Changing a minibinder against 3-hydroxyacyl-ACP dehydratase

The target is 3-hydroxyacyl-ACP dehydratase from Dyadobacter.

Target sequence: MPQNDIFTIIGIDSTADTIASEVRINAEHHLFEGHFPGTPVTPGVIQLQMVKTVLEQHLQKELQLKSVRTCKFLEVLNPNVTPVIRLNIKYKIQEVIEVTASGVFEGTTFFKAQATYQ

Starting binder, the first reference: QRTITYKYELDKNFKVDIKLTEVETEDGPEFRGFFEWYDKKGNLSGILPARMSPKKKGQIDFVQ

Structure prediction before any mutation:
Amino acid sequence: MPQNDIFTIIGIDSTADTIASEVRINAEHHLFEGHFPGTPVTPGVIQLQMVKTVLEQHLQKELQLKSVRTCKFLEVLNPNVTPVIRLNIKYKIQEVIEVTASGVFEGTTFFKAQATYQ
Amino acid sequence: QRTITYKYELDKNFKVDIKLTEVETEDGPEFRGFFEWYDKKGNLSGILPARMSPKKKGQIDFVQ
Repeated sequence: MPQNDIFTIIGIDSTADTIASEVRINAEHHLFEGHFPGTPVTPGVIQLQMVKTVLEQHLQKELQLKSVRTCKFLEVLNPNVTPVIRLNIKYKIQEVIEVTASGVFEGTTFFKAQATYQ
Repeated sequence: QRTITYKYELDKNFKVDIKLTEVETEDGPEFRGFFEWYDKKGNLSGILPARMSPKKKGQIDFVQ
């Protein structure tokens, strides 16, 4: 099963309300064959899924995306160039879980998002 | 007029439909439409306007 996953979590480090996690993208996943030939591009929805998956694993809780306040994809994430991305997730648990997240590697920010989960 | 449809079933409660239609702009063509996501019961959980520039193929910006 891990070989068919689009990405896998390498590790999770957390403090009281902050998570840092490295995620490895499977550049050999067949999704990238048509997206796009010669130049793989990680879809933005997969980057959002990374945040959800890391948060669910950390909290040990199934989550549902409720709303997105902001979500910007700042740089193209080519897994042949950047196979590992670091997620920084800050969360606050109230009636919903408020999340601020980014994905970075070596000074490059690939995306930023503010969203809520329930 | 070109239409692009993306469907993702990422996990049980994050299923996504994106439908974009090509629109001519002053700076050339781009794709505009909506990003919709669904829960495990199949109910629509949310919808956002979305756009994709030809320069950032496969990168869909959300407008909120």

All structures and binding outcomes here are computational estimates, and none has been measured.

Round 1 is F35N+F62R. The binder's Phe35 rests against target Val45, and its Phe62 against target Leu48 and Cys71. Does this variant show enhanced affinity over the reference?

Prediction: No, greatly diminished. No reliable pose emerges. Both swaps put polar groups on a hydrophobic patch, where giving up their water is probably costly.

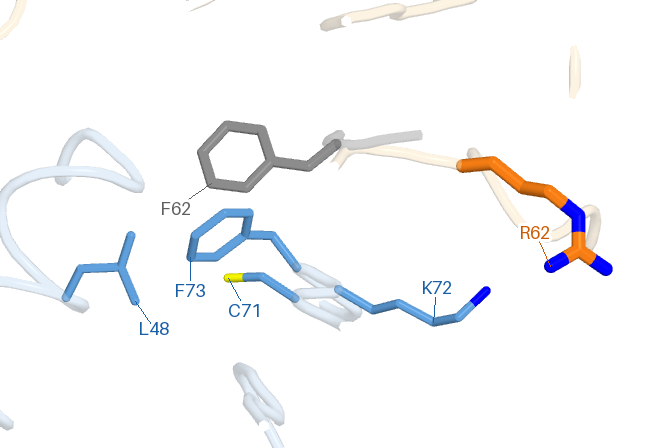
F62R overlaid on the reference pose near target Leu48, Cys71 and Phe73, with the old side chain gray, the new one orange and target residues blue. Here and below, any dashes link polar atoms that lie close in one sampled model; some don't hold up in repeat predictions, and the text doesn't count them.

Round 2 is S45Y. The binder's strand residue Ser45 grazes target Gln64, Leu65 and Lys66. True or false: the swap weakens binding.

Prediction: True, it becomes much weaker. The complex cannot be modelled with confidence. A tyrosine ring may be too bulky for the space serine occupies.

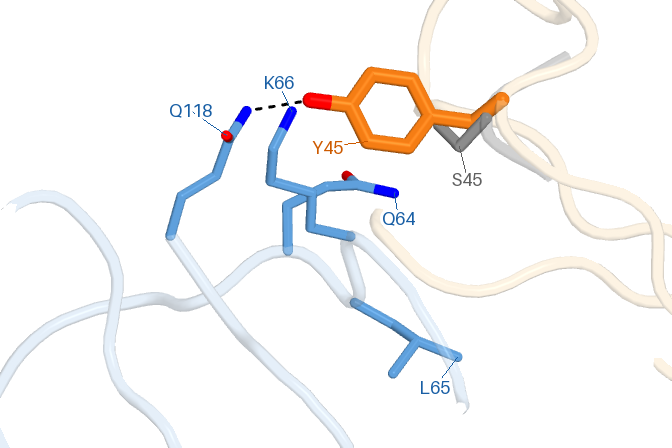
S45Y beside target Gln64, Leu65 and Lys66.

Round 3 is F14Y+L48Q. The binder's Phe14 lies against target Leu48, Gln49, Lys52 and Leu65, while its own Leu48 meets target Val68. Does the variant gain or lose affinity?

Prediction: It loses a great deal. Its placement becomes uncertain. Each swap adds polarity to a largely nonpolar contact, so either could be responsible.

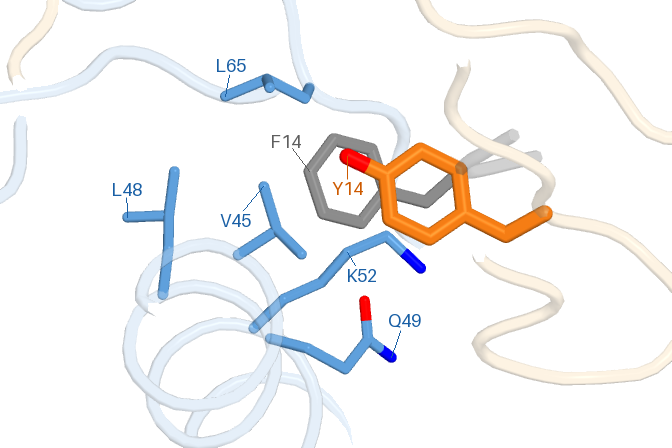
F14Y among target Leu48, Gln49, Lys52 and Leu65.

Round 4 is E9Q+L48V. Both are binder strand positions: Glu9 has no lasting target contact, and Leu48 leans on target Val68. How does the pair alter recognition of the target?

Prediction: Recognition improves, and this becomes the reference. Gln9 stays clear of the target, and Val48 only brushes Val68. The binder's Trp37 now reaches target Ser67 and Val68, and its Gln59 hydrogen-bonds to the Glu75 backbone, though its Phe14 leaves Gln49. The smaller valine may let Trp37 settle closer, but removing the charge at position 9 could also matter.

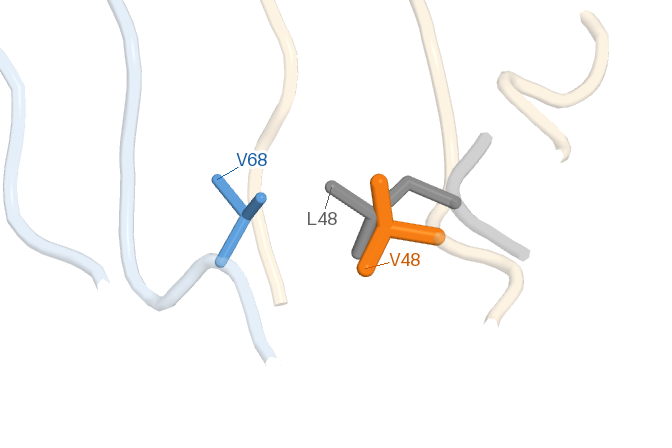
L48V next to target Val68.

Round 5 is F14Y+D61E. The binder's Phe14 contacts target Lys52 and Leu65, and its Asp61 lies along target Lys72 and hydrogen-bonds to the Phe73 backbone. Is affinity enhanced over the reference?

Prediction: No, sharply diminished. No dependable pose is found. Tyrosine's hydroxyl may be hard to accommodate, or glutamate's extra carbon may misplace the group that bonds to the backbone.

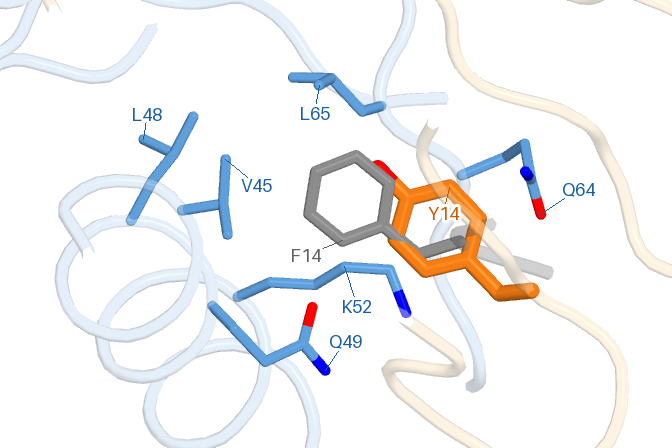
F14Y near target Gln49, Lys52 and Leu65.

Round 6 is V63T. Val63, in the binder's last strand, lightly touches target Arg69 and Thr70. True or false: the swap makes a weaker binder.

Prediction: False, it becomes stronger and is the new reference. Thr63 keeps those light contacts and also skims target Lys72. Threonine retains valine's strand-friendly branching, and its hydroxyl plausibly suits these polar neighbours, although no new hydrogen bond appears.

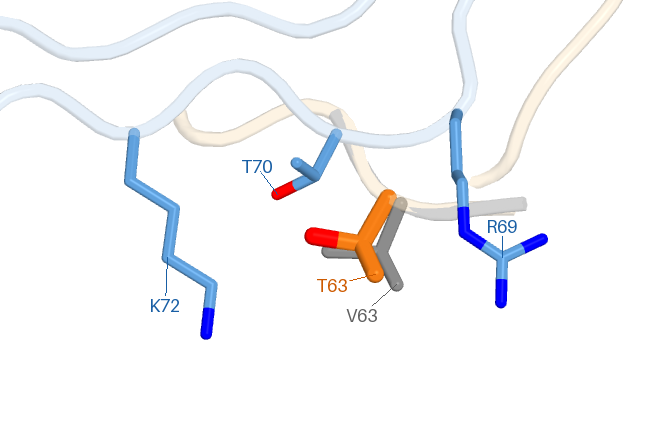
V63T facing target Arg69, Thr70 and Lys72.

Round 7 is Q59M. The binder's loop residue Gln59 sits against target Phe73 and Val76 and hydrogen-bonds to the Glu75 backbone. Is affinity gained or lost?

Prediction: Neither; it is about the same, and the reference stays. Met59 keeps the packing but cannot make that hydrogen bond. Its greater hydrophobicity may offset the loss.

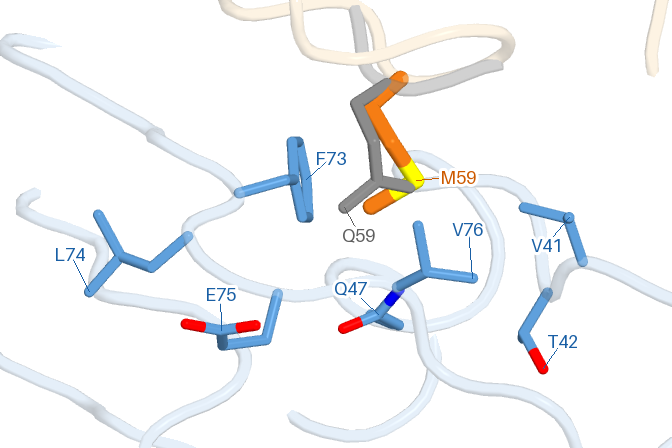
Q59M beside target Phe73, Glu75 and Val76.

Round 8 is F14Y+F35M. The binder's Phe14 meets target Lys52 and Leu65, and its Phe35 covers target Val45, Leu48 and Leu65. What happens to recognition?

Prediction: It worsens, so the pair is dropped. Tyr14 keeps only Leu65, and Met35 just brushes Val45 and Val68. The binder's Asn13 loses its hydrogen bonds, while its Gln64 gains one to the target's Val68 backbone. Thinner hydrophobic packing is a likely cause. Every variant with Tyr14 has fared worse, but always with another swap present.

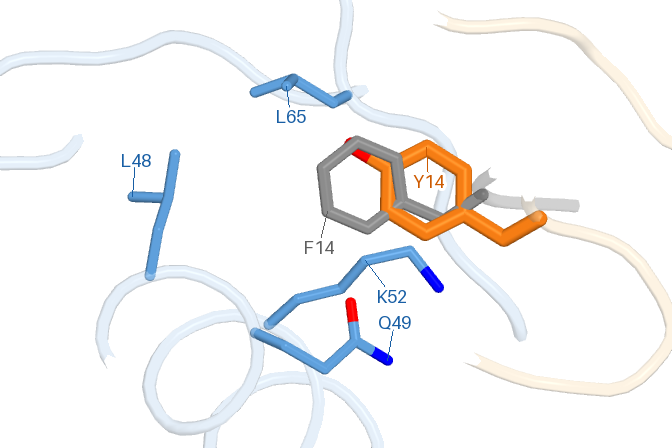
F14Y with target Leu48, Gln49, Lys52 and Leu65.

Round 9 is D39Q+G58M. In the binder's loops, Asp39 grazes target Gln64, and Gly58 grazes target His35 and Phe36. Does the variant bind more tightly than the reference?

Prediction: No, far less tightly. The model settles on no trustworthy pose. Glycine may supply flexibility or clearance that its loop needs, although the light original contacts explain little and D39Q may contribute.

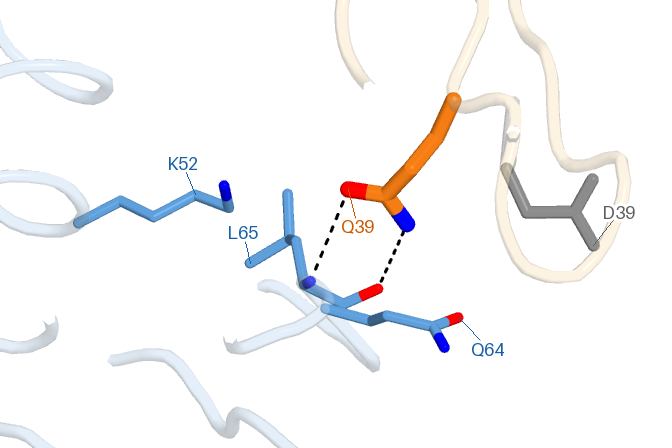
D39Q near target Lys52, Gln64 and Leu65.

Round 10 is K12I+Q59M. The binder's loop residue Lys12 just reaches target Glu62, while its Gln59 contacts target Phe73 and Val76 and bonds to the Glu75 backbone. True or false: the pair weakens binding.

Prediction: False; binding barely shifts, and the reference is kept. Ile12 makes no lasting contact, and Met59 lies along target Phe73 through Val76 without the hydrogen bond. The binder's Asp11 and Phe14 add packing with target Gln49, and its Asn13 with target Gln64. Extra packing seems to balance the lost polar contacts.

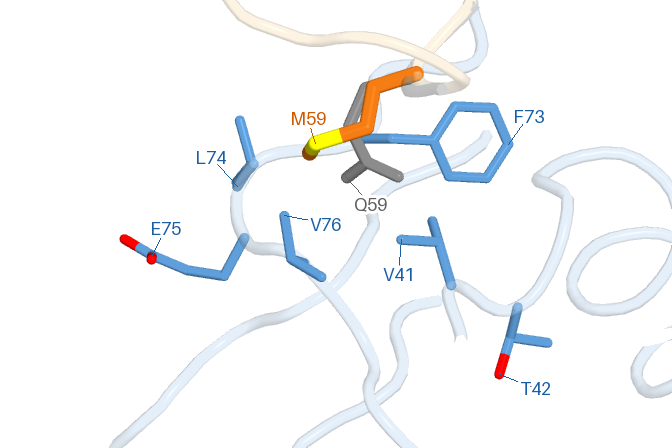
Q59M along target Phe73, Leu74, Glu75 and Val76.

Round 11 is W37M+D61E. The binder's Trp37 spans target Leu65, Ser67 and Val68 and hydrogen-bonds to the Leu65 backbone. Its Asp61 meets target Lys72 and bonds to the Phe73 backbone. Does affinity rise or fall?

Prediction: It falls steeply. No convincing pose remains. Methionine lacks tryptophan's broad ring and NH donor, which is probably costly, but D61E also featured in the large drop of round 5.

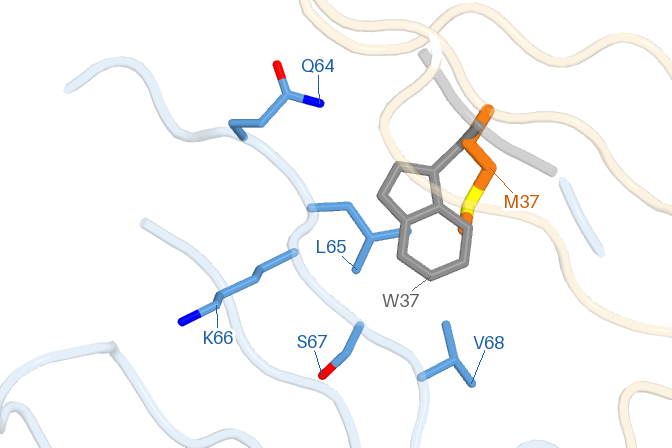
W37M beside target Leu65, Ser67 and Val68.

Round 12 is L10T+F62Y. The binder's Leu10 rests on target Val45 and Gln49. Its Phe62 contacts target Val45, Cys71 and Phe73 and pairs with Cys71 backbone to backbone. How is recognition affected?

Prediction: It worsens, and neither swap is kept. Thr10 touches Ile46 and hydrogen-bonds to Gln49, and Tyr62 retains Cys71 and Phe73, but both leave Val45. The binder's Val16 picks up Val45, while its Phe14 loses target Lys52. The new polar bond apparently cannot repay the lost hydrophobic cover.

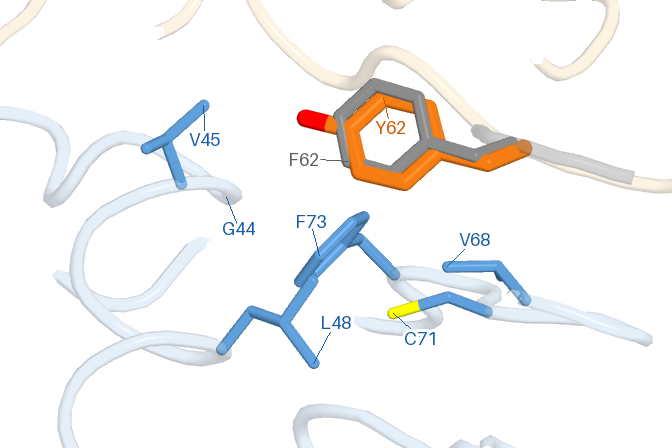
F62Y among target Val45, Cys71 and Phe73.

Round 13 is F14L+I60P. The binder's Phe14 lies against target Lys52 and Leu65, and its loop residue Ile60 skims target Phe73. Is affinity enhanced over the reference?

Prediction: Yes, enhanced, making this the new reference. Leu14 keeps only Lys52, and Pro60 still skims Phe73. The binder's Tyr8 now hydrogen-bonds to target His35, its Val16 meets target Val45, and its Gly58 forms a backbone hydrogen bond with target Gly44, while its Asn13 loses its earlier bonds. Proline may hold the loop in a useful shape, or the smaller leucine may let the binder reseat.

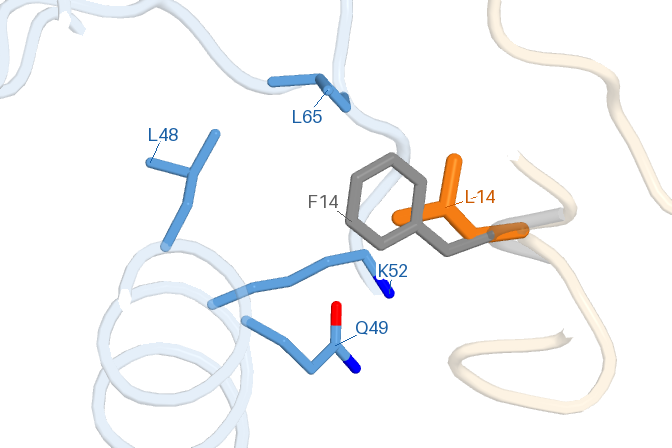
F14L near target Lys52 and Leu65.

Round 14 is Y6R+S45A. On the binder's strands, Tyr6 brushes target His35 and Phe36, and Ser45 brushes target Leu65 and Lys66. True or false: the pair makes a weaker binder.

Prediction: True, it becomes weaker and is set aside. Arg6 keeps similar light contacts, and Ala45 retains only Lys66. The binder loses hydrogen bonds from Tyr8 to target His35, Gly58 to target Gly44 and Gln59 to the target's Leu77 backbone. The effect seems indirect, since the swapped residues' own contacts hardly change.

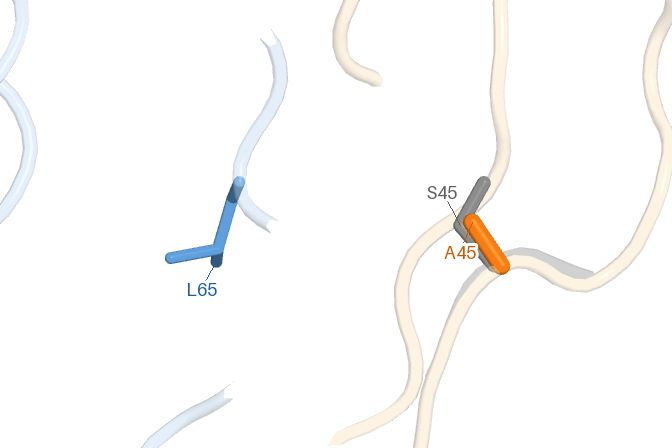
S45A next to target Leu65.

Round 15 is I18E. The binder's strand residue Ile18 makes only glancing contact with target Val45. Does the variant gain or lose affinity?

Prediction: It loses heavily. The binder can no longer be placed reliably. A carboxylate beside this hydrophobic patch is probably unfavorable, and it may also disturb the binder's fold.

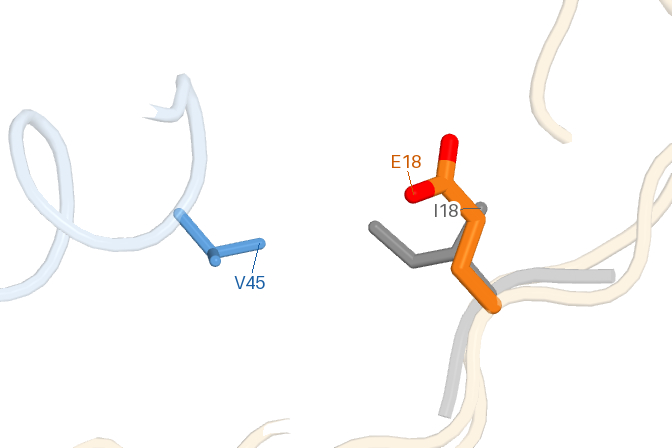
I18E overlaid on the reference pose near target Val45.

Round 16 is L14F+G58M. The binder's Leu14 touches target Lys52, and its Gly58 shares a backbone hydrogen bond with target Gly44. How does recognition change?

Prediction: It worsens, so the reference stands. Phe14 regains Leu65, and the binder's Asn13 recovers bonds to target Lys52 and Leu63. Met58 meets target Phe36 but loses the Gly44 bond, and the binder's Tyr8 and Lys56 lose bonds to target His35 and Leu74, respectively. A side chain at 58 may push the loop away, though undoing F14L could also hurt.

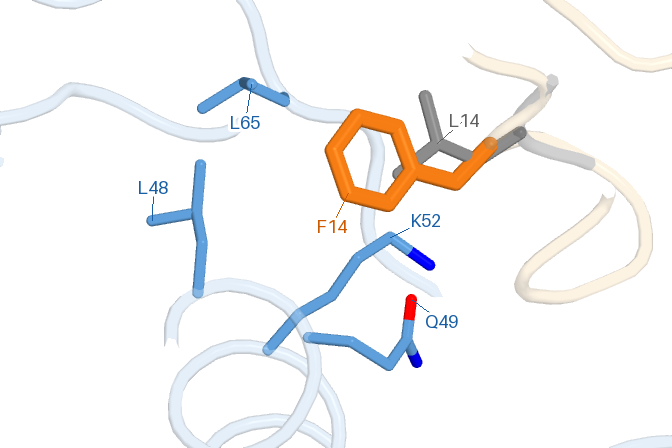
L14F with target Gln49, Lys52 and Leu65.

Round 17 is D11R+K56E. The binder's Asp11 hydrogen-bonds to target Gln49 and forms a salt bridge with Lys52, close to the like-charged Glu56. Its Lys56 bonds to the backbone of target Phe73 and Leu74. Does the variant show enhanced affinity?

Prediction: No, greatly diminished. The binder shifts, leaving Arg11 grazing target Asp5 and Glu56 of the binder without a lasting partner. Its Lys12 and Asn13 also release target Glu62. Arginine probably repels Lys52, and glutamate cannot donate hydrogen bonds to backbone carbonyls as lysine does.

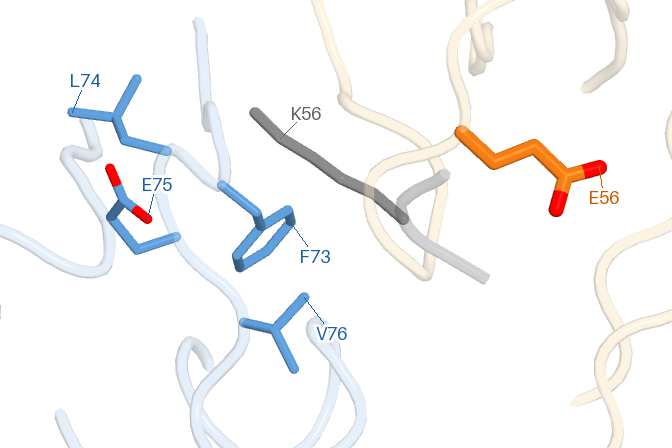
K56E near target Phe73, Leu74 and Glu75.

Round 18 is G58R+T63Q. The binder's Gly58 bonds to the backbone of target Gly44, and its Thr63 skims target Arg69, Thr70 and Lys72. True or false: the pair weakens binding.

Prediction: True, it becomes weaker and is not kept. Gln63 makes the same light contacts, while Arg58 trades the Gly44 bond for packing on target Phe36. The binder's neighbouring Lys56, Lys57 and Gln59 each lose contact with part of the target. As with methionine, bulk at 58 seems to displace the loop, although neither swap was tried alone.

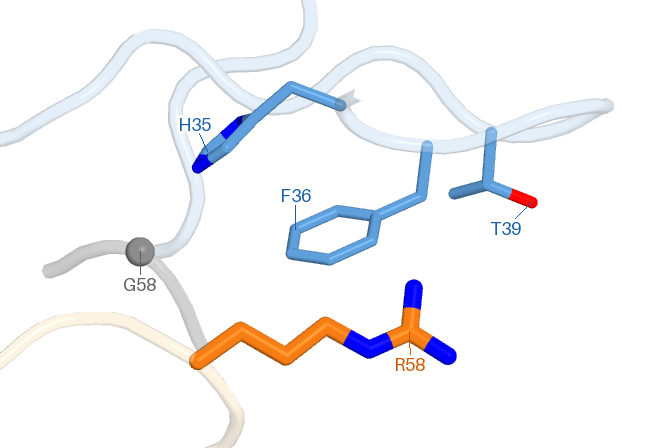
G58R beside target His35, Phe36 and Thr39.

The best design comes from round 13 and carries E9Q+F14L+L48V+I60P+V63T. It is predicted to bind far better than the starting binder, with a confidently modelled interface.

Final sequence: QRTITYKYQLDKNLKVDIKLTEVETEDGPEFRGFFEWYDKKGNLSGIVPARMSPKKKGQPDFTQ

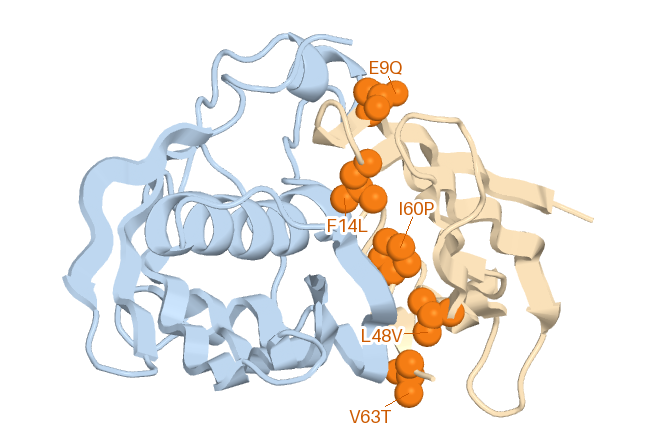
The final complex, with the target pale blue, the binder pale orange and side chains that differ from the start as orange spheres.

What does this target want from a binder? The predictions favor hydrophobic cover over target Val45, supplied by the binder's Tyr8, Leu10, Val16, Phe35 and Phe62, with Ile18 nearby. They also favor the binder's Trp37 across target Leu65 through Val68, with valine at binder position 48 and leucine at 14.

Around that centre, the favored binder has Asp11 facing target Lys52, and polar Thr63 beside target Arg69 and Thr70. Its Lys56, Asp61 and Phe62 hydrogen-bond to the target backbone between Cys71 and Leu74, in a stretch that keeps Gly58 and Pro60. Position 59 accepted either glutamine or methionine when tested.

The predictions argue against polar or charged replacements around the hydrophobic patch, bulk at binder positions 45 and 58, Tyr14, Glu61, and charge reversal at 11 and 56. Most of this advice rests on paired swaps; only the benefit of V63T, the tolerance of Q59M and the costs of S45Y and I18E were isolated.